Q: The target is a bacterial antitoxin: MNYAAWFERNPGVCGGQLVIKGTRVPVRTVLASLAEGHRVEDILKNFPGLSDEAMRAVIAFAAASAEEDIPLPQLPAVA

The starting design is an 83-residue minibinder: SIIAEGKEAKRQIQALMAELRRRAKVDPKNRGIFLEALELLSKALRKISRDLKARDEYRINKKLALAKALISYTRQIFEEADQ

Predicted starting complex, target first:
Amino acid sequence: MNYAAWFERNPGVCGGQLVIKGTRVPVRTVLASLAEGHRVEDILKNFPGLSDEAMRAVIAFAAASAEEDIPLPQLPAVA
Amino acid sequence: SIIAEGKEAKRQIQALMAELRRRAKVDPKNRGIFLEALELLSKALRKISRDLKARDEYRINKKLALAKALISYTRQIFEEADQ
């Protein structure tokens, strides 16, 4: 999966946190909601810019990011 | 404790992986999403197992929210498939 197509960082958006591209929805917030047991359908409703496909991208990113050395699993952090 | 939470997350991931394998064999309509979830959980399992073996509480703690999110999402995949 091309995670760079789904996520972005902008200094003026959420302090530069990783967010869903084109939104102000932090990836970290979506993951926290899932971890707290919130339903996918409720999360999508609470974050209007978040789609089912973006949700799947967040989940795939979470699985890959369990390795702290690779922030984006399909795009290496060259910095 | 962080170790105990990590062991529980590992146990839950292993149980979900077994159920995903079973469902993938008998539910061809949903096989694709089950196999995708299985691959993701497999990656998470390897990483948390490594950190548990090393008793690395810092790394386990950083992964707990991610592991819980994966567990929650996988259970919801099962619920959707059962509809």

How does it sit?

A: It uses its second and third helices. Binder L40, L66, A69, L70 and Y73 cover a nonpolar patch that includes target L31, L34, I59 and A63. Binder S72 and Q76 hydrogen-bond to the target's backbone, while E36 and E79 pair with target R56 and R39. Every structure here is predicted, and every outcome is computed from those structures, not measured.

Q: Binder Y73 rests against target V40 and I59. What does Y73→F do?

A: The modelled interface deteriorates, so the start remains the parent, the design that further substitutions build on. The variant cannot be placed reliably, leaving the lost hydroxyl's role unclear.

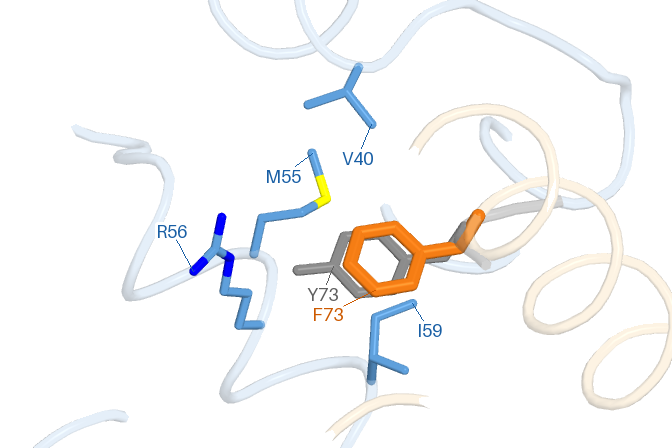
Y73→F near target V40, M55, R56 and I59, with the old side chain gray, the new one orange and target residues blue. Dashes in these pictures mark polar contacts in a single prediction; a bond that most other predictions lack is treated as absent in the text.

Q: Binder L66 touches target L31 and A62, and L70 touches target A63. What about L66→R with L70→K?

A: The predicted effect is negative, and the binding geometry is uncertain. Burying charges in a nonpolar patch is probably costly, though neither substitution is tested alone.

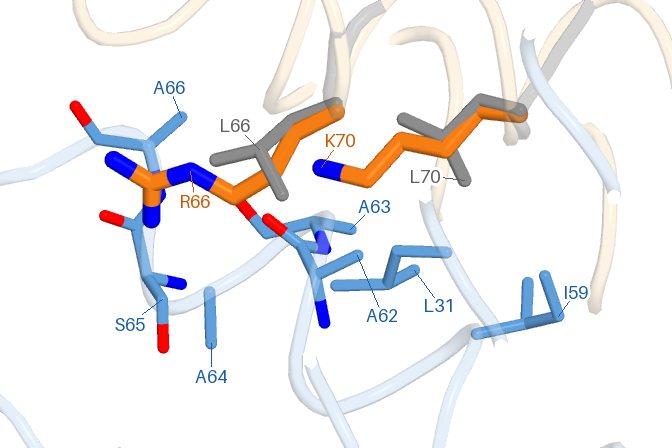
L66→R and L70→K, laid onto the parent's pose, near target L31, A62 and A63.

Q: Binder Q76 hydrogen-bonds to the backbone of target H38 and V40 and lies against R39. And Q76→D?

A: It is computed to be unfavorable. No dependable placement emerges, but aspartate is shorter and lacks the amide donor, so it may miss those bonds.

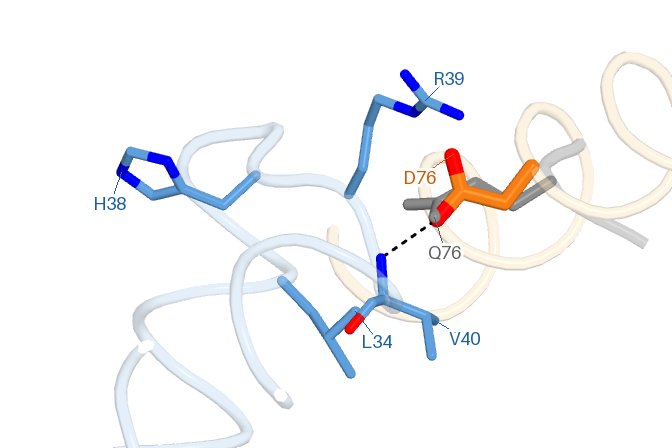
Q76→D beside target H38, R39 and V40.

Q: Binder E36 pairs with target R56, and K63 touches target A66. How do E36→K and K63→H fare?

A: The modelled interface deteriorates, with no trustworthy arrangement to inspect. Lysine might repel target R56, but the histidine could also be responsible.

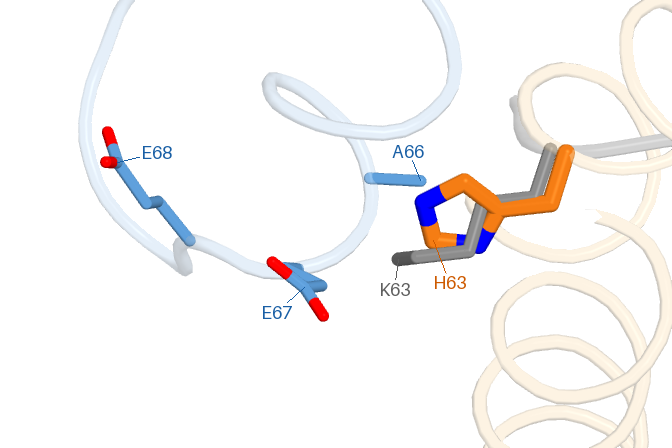
K63→H near target A66, E67 and E68.

Q: Binder A69 nestles among target L31, L34 and A35. What happens with A69→I?

A: The predicted effect is negative. The new contacts are uncertain, but branched isoleucine may be too bulky where the helices approach closely.

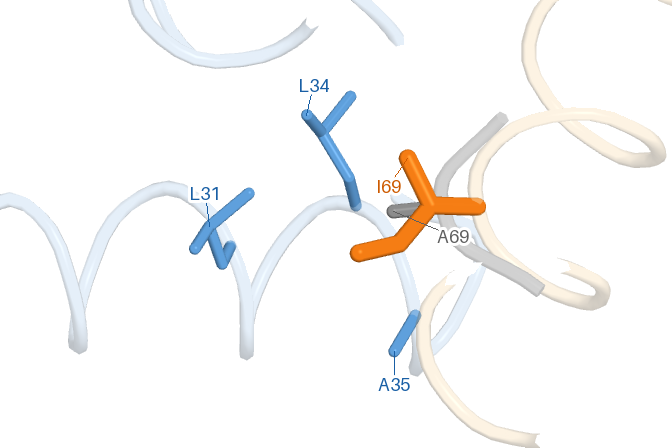
A69→I among target L31, L34 and A35.

Q: Binder K47 lies against target A66 and E67, while A65 grazes target A35. What of K47→V with A65→V?

A: The modelled interface improves greatly, and this design becomes the parent. V47 keeps the same neighbors, V65 reaches target L31, and binder L66 gains target A66. Fuller nonpolar coverage may help, though the credit belongs to the pair.

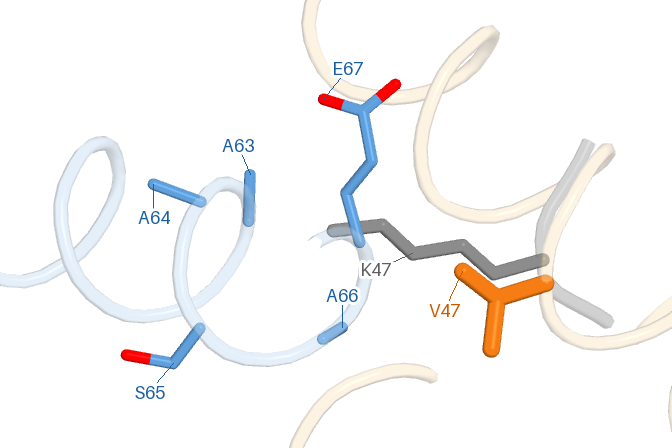
K47→V near target A66 and E67.

Q: With binder V47 against target A66 and E67, what does V47→T do?

A: The predicted effect is neutral, so valine stays. Threonine only skims those residues. Binder L70 gains target I59, while L40 and L66 lose target A63 and A66, respectively. Close contact from position 47 seems dispensable.

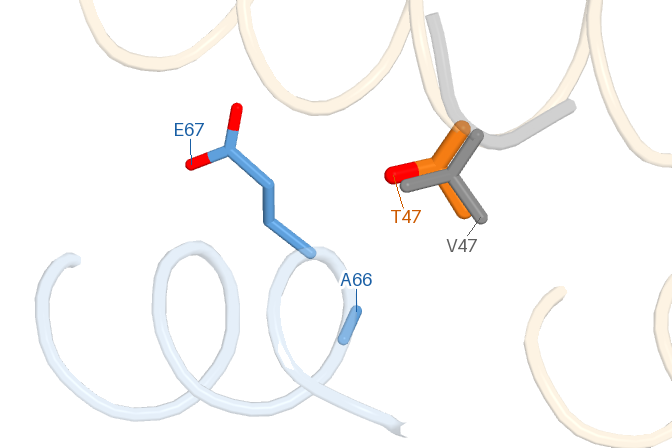
V47→T beside target A66 and E67.

Q: Binder V65 touches target L31, and E79 pairs with target R39. How about V65→K with E79→L?

A: This is computed to be strongly unfavorable. K65 meets target A32 instead, and L79 hardly reaches target R39. Losing the nonpolar contact, the salt bridge or both could explain it.

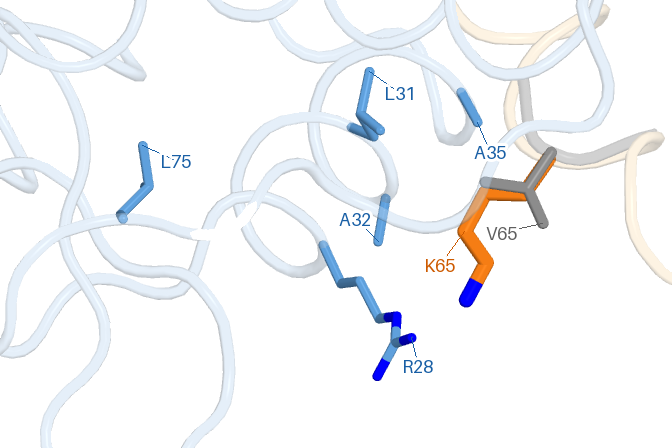
V65→K near target L31, A32 and A35.

Q: Binder L40 sits against target A60 and A63. What follows from L40→N?

A: The modelled interface improves greatly, giving a new parent. N40 retains only target A63, but binder I33, L70 and Y73 gain target R56, I59 and M55, respectively. Asparagine may let the surrounding helices settle more snugly.

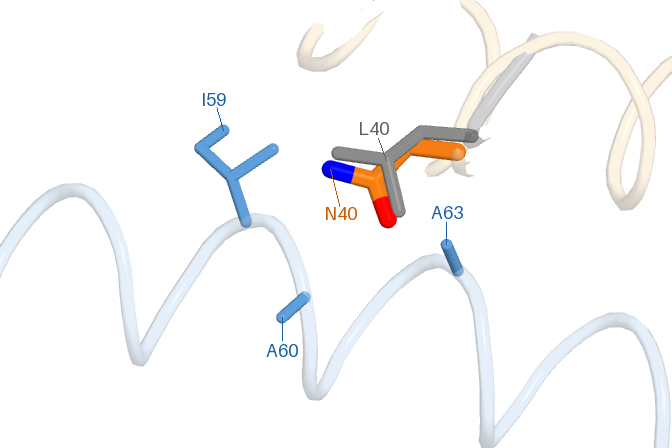
L40→N near target I59, A60 and A63.

Q: Binder R46 pairs with target E67, and Y73 touches target V40, M55 and I59. What about R46→K with Y73→F?

A: The modelled interface holds about level, and the parent stays. K46 loses the salt bridge, F73 loses target M55, and binder A69 and L70 lose target L34 and I59. This parent may tolerate phenylalanine better than the start does.

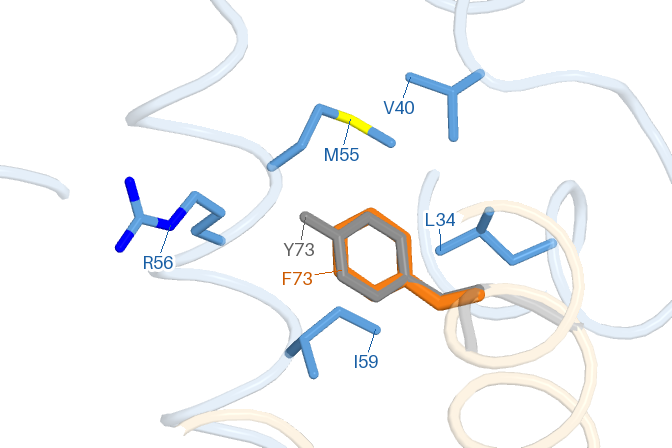
Y73→F near target V40, M55 and I59.

Q: Binder G32 has no lasting target contact, and I33 touches target R56. And G32→E with I33→R?

A: The pair is computed to be neutral and is not kept. Neither new residue engages the target steadily, and binder K63 loses target D69, suggesting that the lost contacts are peripheral.

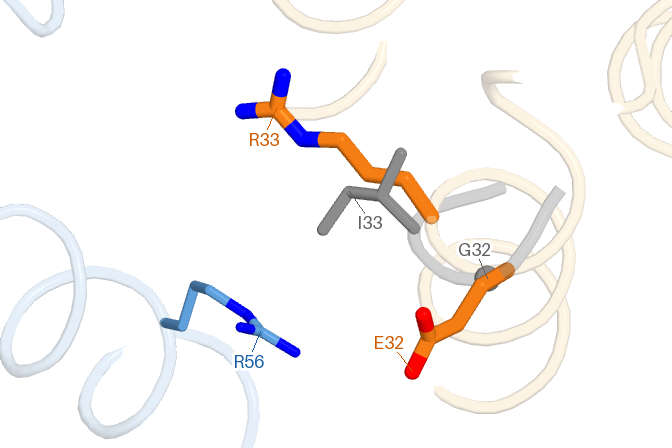
G32→E and I33→R with target R56.

Q: Binder N40 touches target A63, and K43 touches target A63 and E67. What do N40→Q and K43→R do?

A: Their predicted effect is negative. Q40 adds target A60, R43 forms a salt bridge with target E67, and binder L66 gains target L31, yet I33 and L70 lose target R56 and I59. Glutamine, like leucine, may hold the helices apart, though its effect is not isolated.

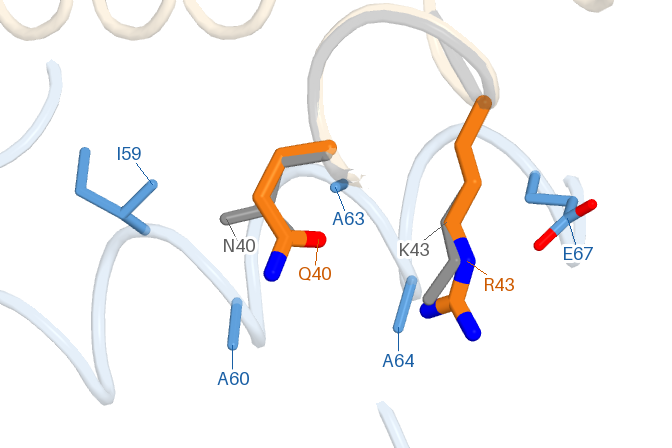
N40→Q and K43→R near target A60, A63 and E67.

Q: Binder I33 leans on target R56. How does I33→T fare?

A: The modelled interface is about as good as before, and isoleucine stays. T33 has no stable contact and binder K63 loses target D69, again suggesting that these contacts matter little.

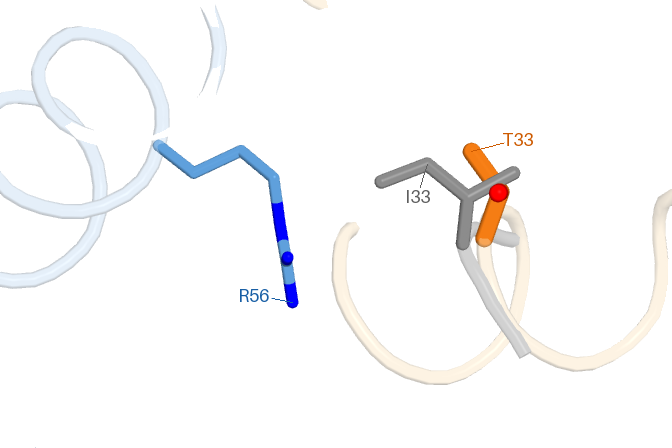
I33→T with target R56.

Q: Binder V47 touches target A66 and E67, and L70 touches target I59 and A63. What about V47→G with L70→M?

A: The predicted effect is positive, and both enter the parent. G47 makes little contact, while M70 covers target A62 and A63. Binder N40 gains target I59, L66 gains target S65, and K63 hydrogen-bonds to the backbone of target A66, although I33 loses target R56. Flexible methionine and less bulk at 47 may together allow a closer fit.

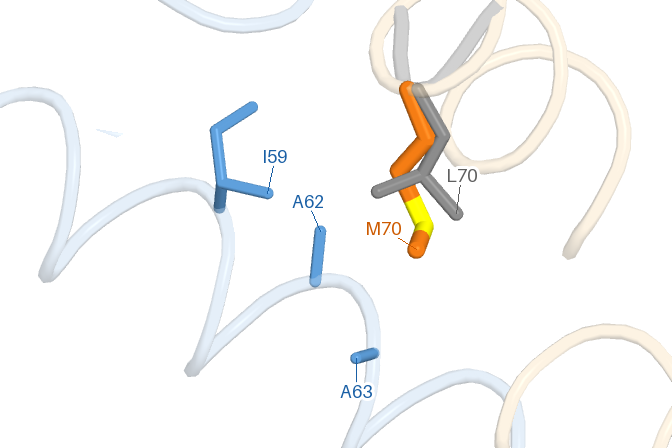
L70→M near target I59, A62 and A63.

Q: Binder R59 has no consistent target partner. What does R59→Q bring?

A: It is computed to be neutral, so arginine stays. Q59 meets target D69, but this loop contact apparently adds little.

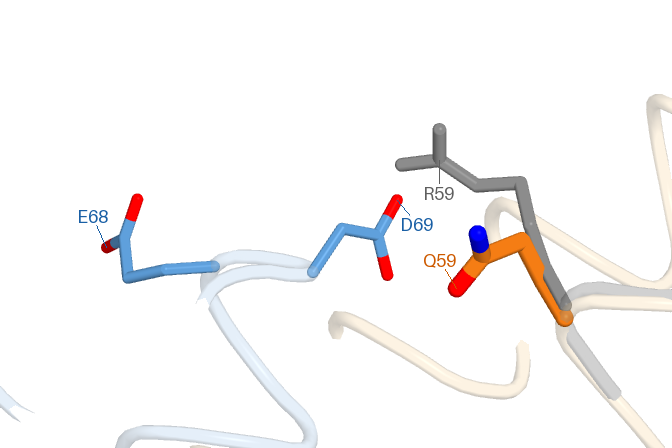
R59→Q near target E68 and D69.

Q: Binder Q76 bonds to the backbone of target H38 and V40, and E79 pairs with target R39. And Q76→E with E79→W?

A: The predicted effect is negligible, and neither is kept. The backbone bonds disappear and W79 only brushes target R39, but E76 touches target V40 and takes over the salt bridge, which may compensate.

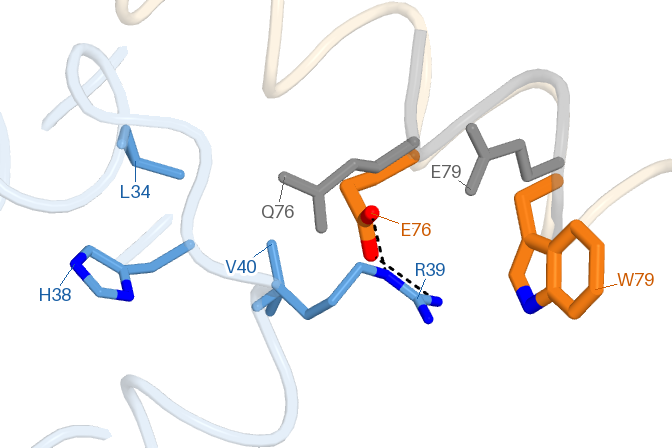
Q76→E and E79→W near target H38, R39 and V40.

Q: Binder K63 bonds to the backbone of target A66, and K68 rests on target A35. What of K63→R with K68→G?

A: The modelled interface deteriorates. R63 keeps the bond and adds a salt bridge to target D69, but G68 scarcely reaches target L34 and A35, and binder A69 loses target A35. Glycine may cost packing or loosen this helix, though arginine could contribute.

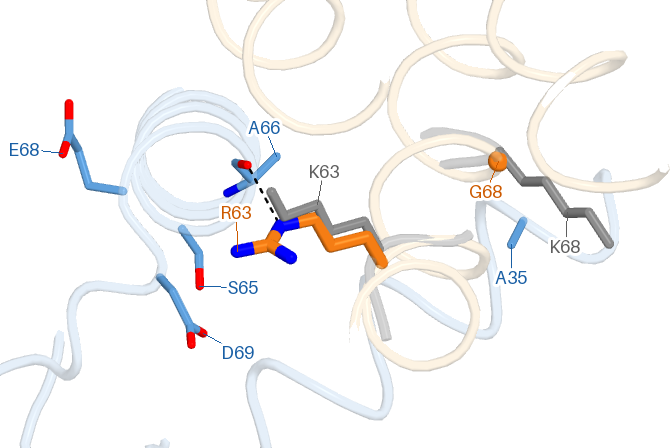
K63→R and K68→G near target A35, A66 and D69.

Q: Binder E36 forms a salt bridge with target R56. What does E36→M do?

A: Its predicted effect is neutral, and glutamate stays. Methionine lies along target R56, so packing may replace the charge pairing.

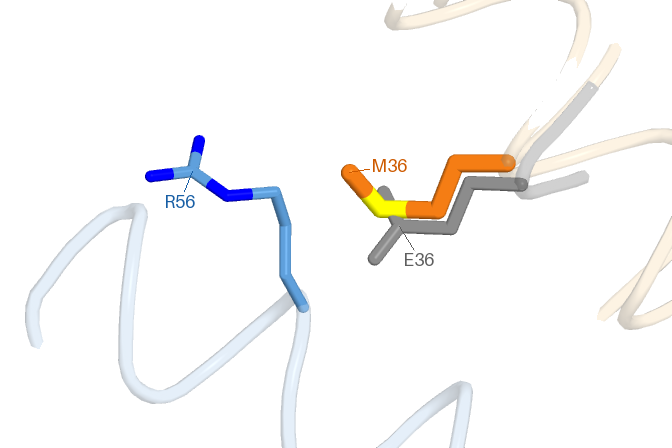
E36→M beside target R56.

Q: Which design is best overall?

A: The one carrying L40→N, K47→G, A65→V and L70→M. Its modelled interface is confidently placed and greatly improved over the start: SIIAEGKEAKRQIQALMAELRRRAKVDPKNRGIFLEALENLSKALRGISRDLKARDEYRINKKLVLAKAMISYTRQIFEEADQ

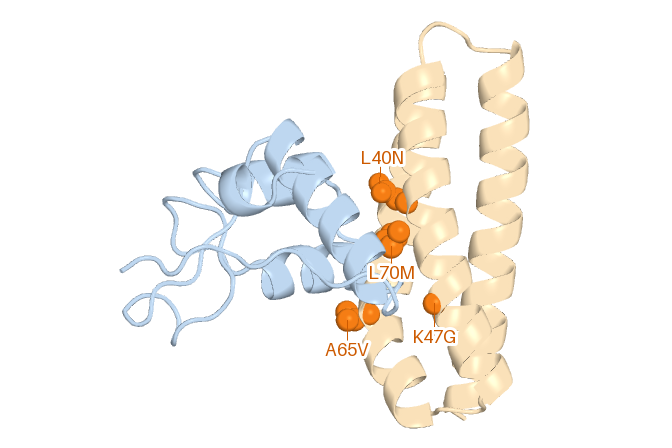
The final complex, with the target pale blue, the binder pale orange and side chains that differ from the start as orange spheres.

Q: What does this target want from a binder?

A: The predictions favor a nonpolar face on the third helix: binder V65, L66, a small A69, M70 and an aromatic residue at 73, covering the target around L31 to A35 and I59 to A66. On the second helix, they favor compact, polar asparagine at 40, and position 47 needs no long side chain.

Around that core, the favored design has binder K63, S72 and Q76 bonding to the target's backbone and K68 resting on target A35. Binder E36, R46, R50 and E79 pair with target R56, E67, D69 and R39, respectively, though some of those bridges appear replaceable.

The predictions argue against isoleucine at 69 and aspartate at 76. Less certainly, because the substitutions come in pairs, they disfavor positive charges at 36, 65, 66 and 70, glutamine at 40 and glycine at 68.